Designing a nanobody against Enhancer of rudimentary homolog

The target was Enhancer of rudimentary homolog, a small, conserved protein, here from Bilateria. Its sequence was: MSHTILLVQPTKRPEGRTYTDYESVNGCMEGVCKLYEEHWKRMNPNSPSITYNISQLCDFIDDVADLSCFVYQADTQTYQPYNKDWIKEKIDMLLC

The starting nanobody was: QVQLVESGGGLVQAGGSLRLSCAASGRMRGIFARGWFRQAQGKEREFVATIRSIGGTTYYTNSVKGRFTISRDDATNTVYLQMNSLKPEDTAIYYCAASLRLSIDDGFRAEDYDYWGQGTQVTVSS

Predicted complex (target, then binder):
Amino acid sequence: MSHTILLVQPTKRPEGRTYTDYESVNGCMEGVCKLYEEHWKRMNPNSPSITYNISQLCDFIDDVADLSCFVYQADTQTYQPYNKDWIKEKIDMLLC
Amino acid sequence: QVQLVESGGGLVQAGGSLRLSCAASGRMRGIFARGWFRQAQGKEREFVATIRSIGGTTYYTNSVKGRFTISRDDATNTVYLQMNSLKPEDTAIYYCAASLRLSIDDGFRAEDYDYWGQGTQVTVSS
């Protein structure tokens, strides 16, 4: 399990930037999915049973102003940064 | 593309247990959730349990909470339904399913699932 930090800046406004800790990369990717789900709920508060697919999630990720994660590397004791494209690929690999 | 094959169904006495298996083969891409539905004679197919591919969060219909457990084994690409404390009202054909979509709330509709198995009969005698 690799401690993972997710950086989210929803819009161009840097004061909206947040960092969230996760115990693992998989937990972090679940957190990204939940970001979309919470965004959708805010935009559609009274909608019934709603589903989304990978295309909708990826469009959301592309629209976020900044989305990056930092994965702890035990062998070097450093955090490796990863961008939106890596995050999208990782999520895709987990959807099996 | 995706083939789902159920096994483990059968006849069991009330209070007994069964474990259903759903093996998946083929190209598994974009699968957000895998789950179980059931259809009793004369009724519509109803949601039983689902498990998310990312994070592994599980959801159950109220009538099976505490009695049924859904799980997955990624090494064998298999999803299980452990059914304990079985009741006659659990009698149904059980179908495994996989979805290219994820529900944002607790609405788990059969029409949102894209791949289905052939079904396995579970009969619970009193």

The site comprised a helical face running from N26 to K41, a loop from P48 to N53, the helix bearing I54 and L57, and the end of the chain from I91 to C96. Nanobody residues are numbered sequentially, not by an antibody scheme. All structures and the effect of every swap were inferred by computation, not measured. Each design was built on and compared with the best one so far, called the reference, which began as the starting nanobody.

With R29Y in CDR1, predicted affinity was much lower. The arginine had formed a salt bridge with target D92. Tyrosine still hydrogen-bonded to that aspartate but could not complement its charge, which probably mattered. Binder I31 and S53 also lost their contacts at the end of the target chain.

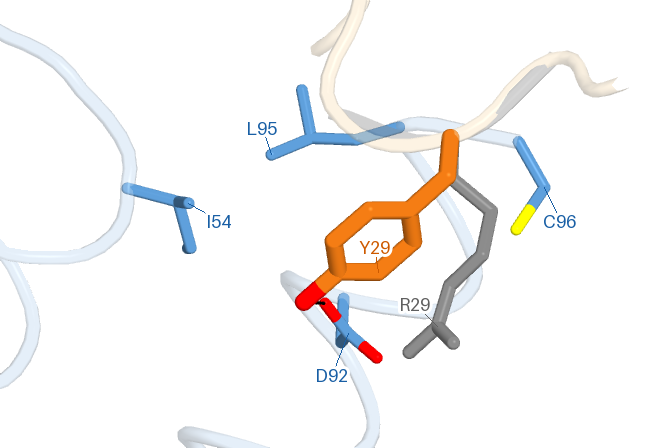
R29Y near target D92, L95 and C96, with the old side chain gray, the new one orange and target residues blue. In every panel, a dashed line is a polar contact in that particular model; a bond that most other predictions lack is treated as absent in the text.

M28P, also in CDR1, gave higher predicted affinity and became the reference. Methionine and proline both rested against target C96, so the contacts did not explain the gain. Proline restricts the backbone and may have steadied the loop.

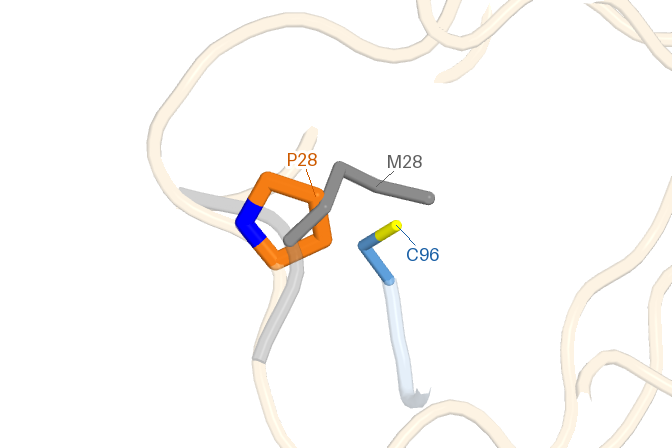
M28P beside target C96.

After F32L in CDR1, predicted affinity was far lower. Phenylalanine had nestled among target Y52, N53, I54, L57 and L95, whereas leucine reached only N53 and L95. Binder G30 and I31 also lost their backbone hydrogen bonds to L95, and P28 left C96. The smaller side chain apparently filled too little space to anchor the loop.

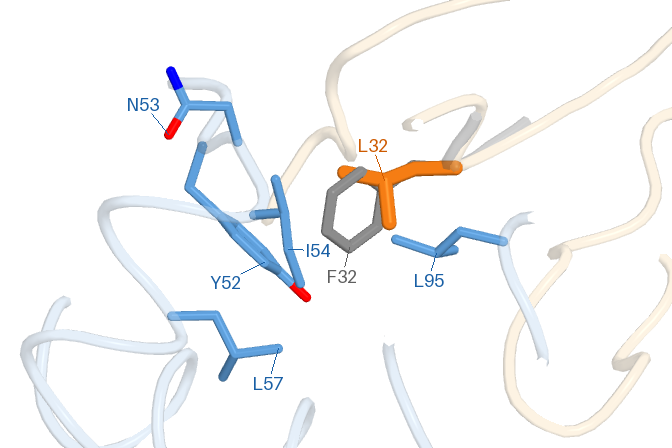
F32L with target Y52, N53, I54, L57 and L95.

The CDR2 swap I54N left predicted affinity much lower. The binder's isoleucine had lain against target M29, E30, I91, L94 and L95, a largely hydrophobic patch. The new complex could not be modelled reliably, so asparagine's contacts were unknown. Burying a polar amide there would plausibly be costly.

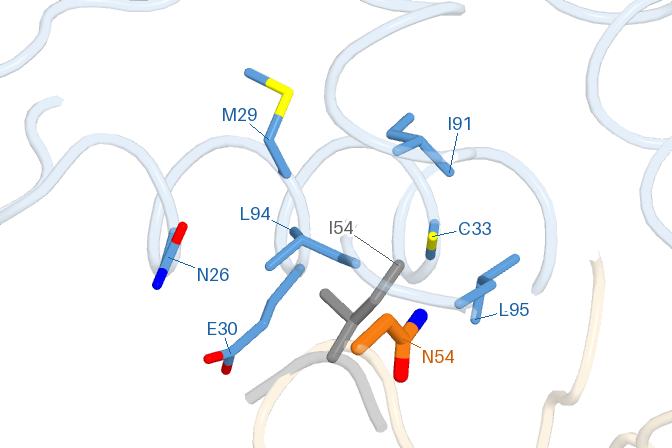
I54N with target M29, E30, I91, L94 and L95.

Predicted affinity was lower for the neighboring swap G55N. Glycine had only grazed target E30. Asparagine lay against N26 and E30, and binder R52 gained a salt bridge to E30, but binder I31 and R72 lost their contacts with C96. The added side chain may have shifted the nanobody away from the target's terminus.

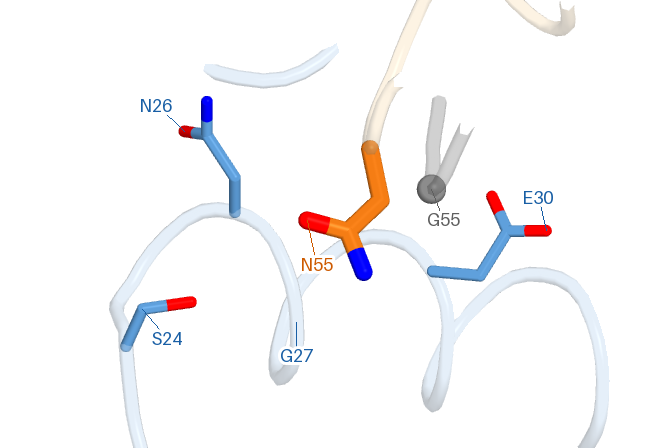
G55N near target N26 and E30.

F32W left predicted affinity essentially unchanged, and the reference stood. Tryptophan retained target Y52, N53, I54 and L95 and traded L57 for C33, while binder R101 lost touch with Y52. The pocket seemed to accept a larger aromatic ring without rewarding it.

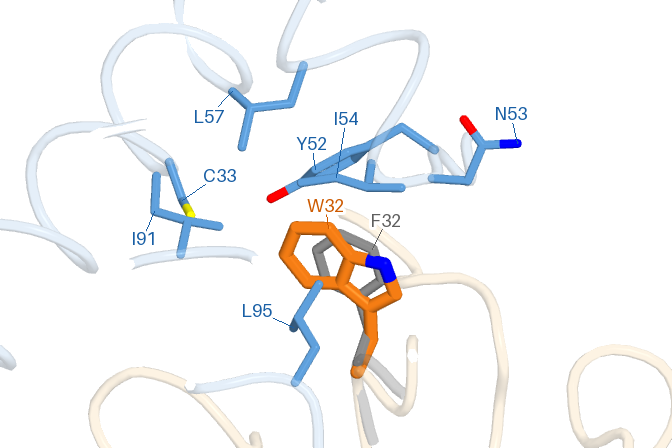
F32W with target C33, Y52, N53, I54, L57 and L95.

With P28D, predicted affinity was far lower. Proline had sat against target C96, but aspartate only brushed L95 and C96, and binder I31 lost C96 too. A negative charge was probably a poor partner for this nonpolar spot, which also carries the target's terminal carboxylate.

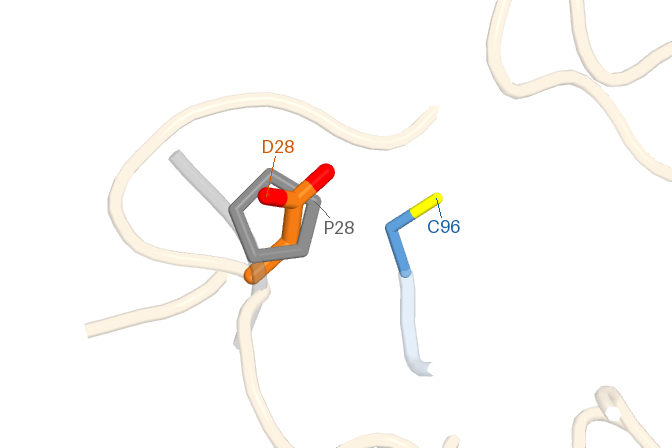
P28D beside target C96.

L102S in CDR3 brought higher predicted affinity, and this design became the reference. Leucine had lain against target Y52 and shared a backbone hydrogen bond with it. Serine preserved both interactions and added a further hydrogen bond to Y52, suggesting that a small hydroxyl served better here than hydrophobic bulk.

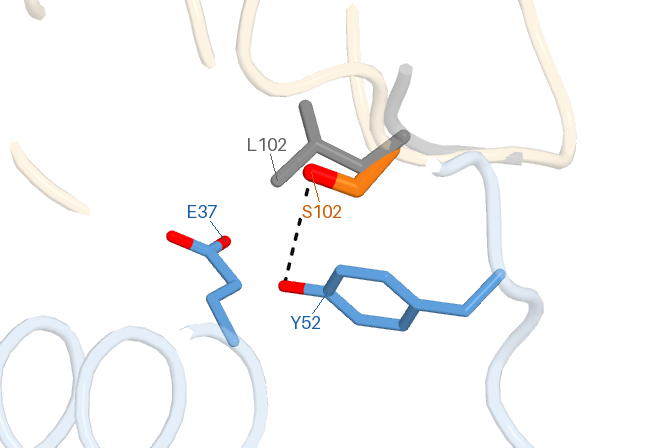
L102S near target E37 and Y52.

Predicted affinity was higher with I104P in CDR3, which joined M28P and L102S in the reference. Isoleucine had touched target E37, K41 and I50 and made a backbone hydrogen bond to I50. Proline kept only its contacts with E37 and I50. However, binder S103 gained a hydrogen bond to T51, D105 formed a salt bridge with K41, and binder I54 reached C33. The ring may have shaped the loop so that its neighbors engaged better.

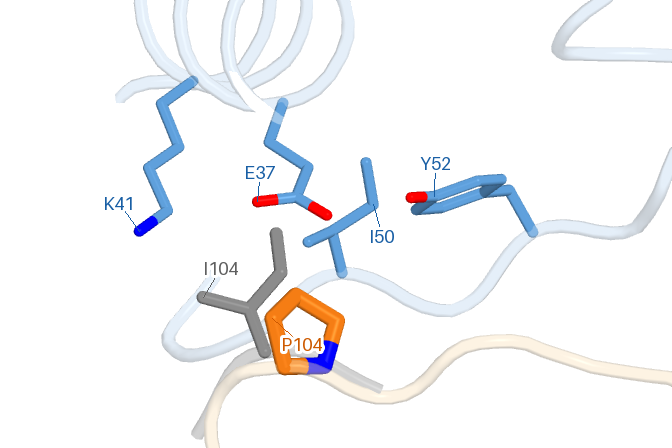
I104P with target E37, K41, I50 and Y52.

D106G in CDR3 made no real difference to predicted affinity and was not kept. Aspartate had only skimmed target S49, and glycine made no consistent contact. Binder P104 reached Y52, but S103 lost its bond to T51, and D105 lost both K41 and S49. Those polar contacts therefore seemed individually less important than their appearance with I104P had suggested.

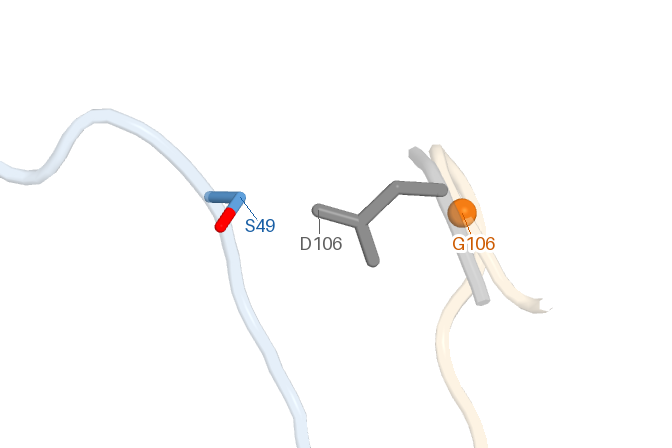
D106G near target S49.

For F32Y, predicted affinity was lower. Tyrosine touched target Y52, N53, I54 and L95 just as phenylalanine had, and the only loss was between binder I54 and target C33. The contacts explained little, though the hydroxyl may have been awkward to bury in a mostly nonpolar pocket.

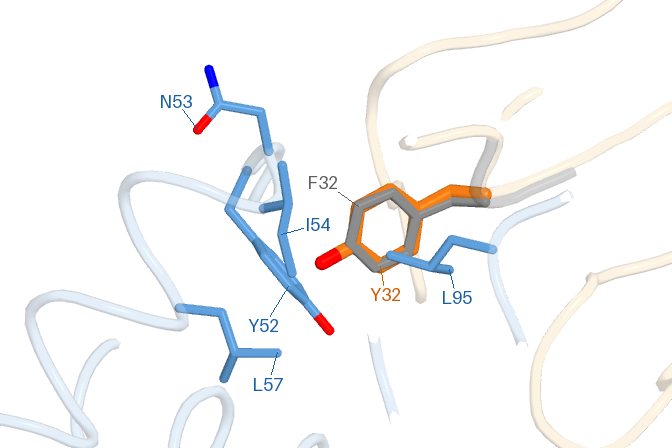
F32Y with target Y52, N53, I54, L57 and L95.

S102P resulted in much lower predicted affinity. Proline still touched target Y52 but, having neither a backbone NH nor a hydroxyl, made none of serine's hydrogen bonds to it. Binder S103 lost its bond to T51, and D105 left S49. New polar contacts from binder R34, R52 and T57 did not compensate, which pointed to the backbone pairing with Y52 as an anchor.

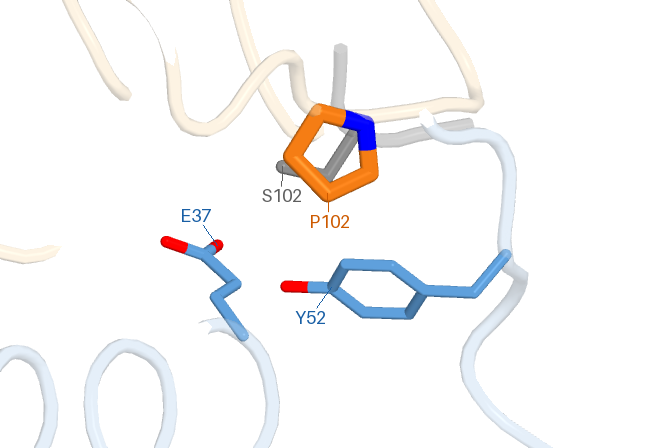
S102P near target E37 and Y52.

Predicted affinity was also far lower with R101G in CDR3. Arginine had leaned on target T51, while glycine scarcely reached T51 or Y52. Binder S102 lost its additional hydrogen bond to Y52, D105 left S49, and binder I54 left C33. Arginine had formed no salt bridge with the target, so its value may have lain in covering T51 and supporting the loop.

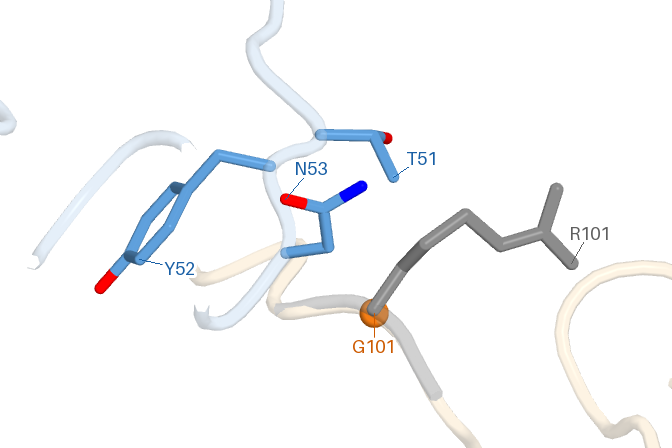
R101G with target T51, Y52 and N53.

With S102G, predicted affinity was lower. The backbone hydrogen bond to target Y52 survived, but serine's other contacts with that residue disappeared. Binder S103 switched its hydrogen bond from T51 to the backbone of I50, and D105 left S49. Backbone pairing alone apparently could not match the serine.

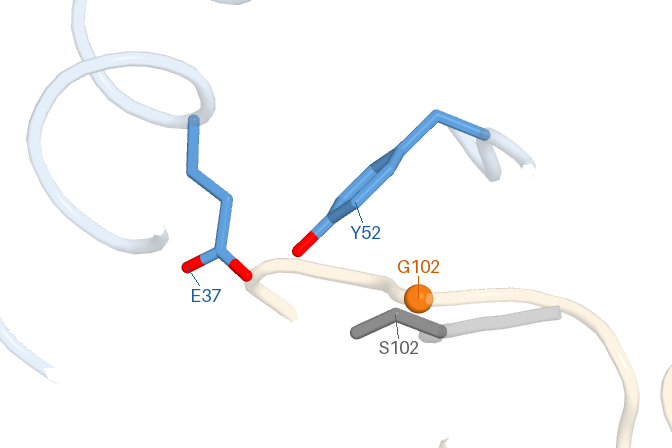
S102G near target E37 and Y52.

Under P28I, predicted affinity stayed about level, so proline was retained. Isoleucine rested against target C96 as proline had, and binder D106 gained a hydrogen bond to S49. The ring itself was thus not required. Both residues are compact, nonpolar and conformationally restricted, which might distinguish them from methionine and aspartate.

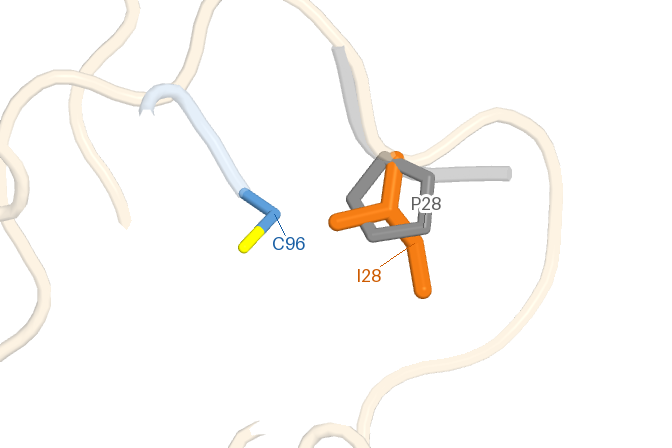
P28I beside target C96.

S102V gave lower predicted affinity. Valine kept the backbone bond and side-chain contact with target Y52 but lacked the additional hydrogen bond. Binder S103 again switched from T51 to I50, and D105 lost K41 and S49. Since leucine, glycine and valine all trailed serine while keeping the backbone bond, the hydroxyl was the likeliest source of its advantage.

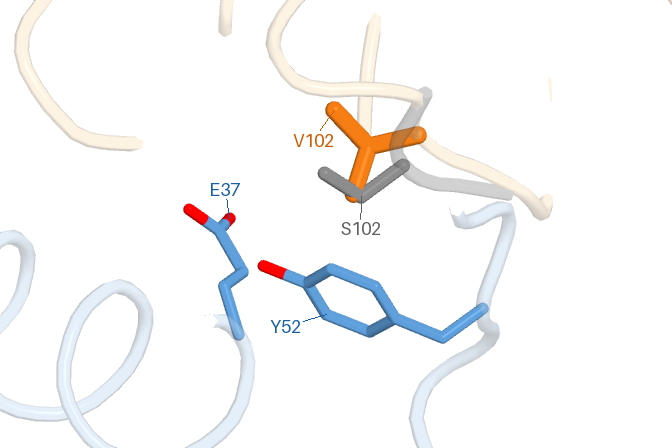
S102V near target E37 and Y52.

The best design overall carried M28P/L102S/I104P, and its predicted affinity was much higher than that of the starting nanobody, with a confidently modelled interface. Its sequence was: QVQLVESGGGLVQAGGSLRLSCAASGRPRGIFARGWFRQAQGKEREFVATIRSIGGTTYYTNSVKGRFTISRDDATNTVYLQMNSLKPEDTAIYYCAASLRSSPDDGFRAEDYDYWGQGTQVTVSS

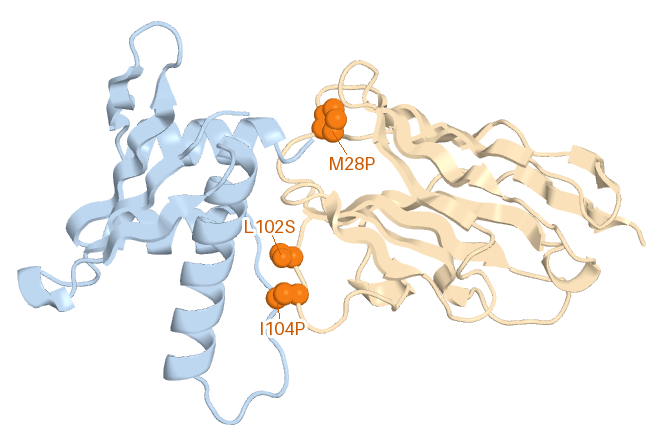
The whole final complex, with the target pale blue, the nanobody pale orange and side chains that differ from the start shown as orange spheres.

Taken together, the predictions favored a binder that held both the end of the target chain and the loop around target Y52. In CDR1, they favored proline or isoleucine at position 28 against C96, arginine at 29 opposite D92, and phenylalanine or tryptophan at 32 between Y52 and L95. In CDR2, they favored hydrophobic isoleucine at 54, against target M29, I91, L94 and L95, followed by glycine at 55. In CDR3, they favored arginine at 101 over T51, serine at 102 hydrogen-bonding to Y52, and proline at 104 against E37 and I50, while position 106 tolerated losing its side chain.

The predictions argued against a negative charge at binder position 28, losing the positive charge at 29, leucine or tyrosine at 32, asparagine at 54 or 55, and glycine at 101. At 102, they disfavored every residue tried that lacked a hydroxyl, and above all proline, which also broke the backbone pairing with target Y52.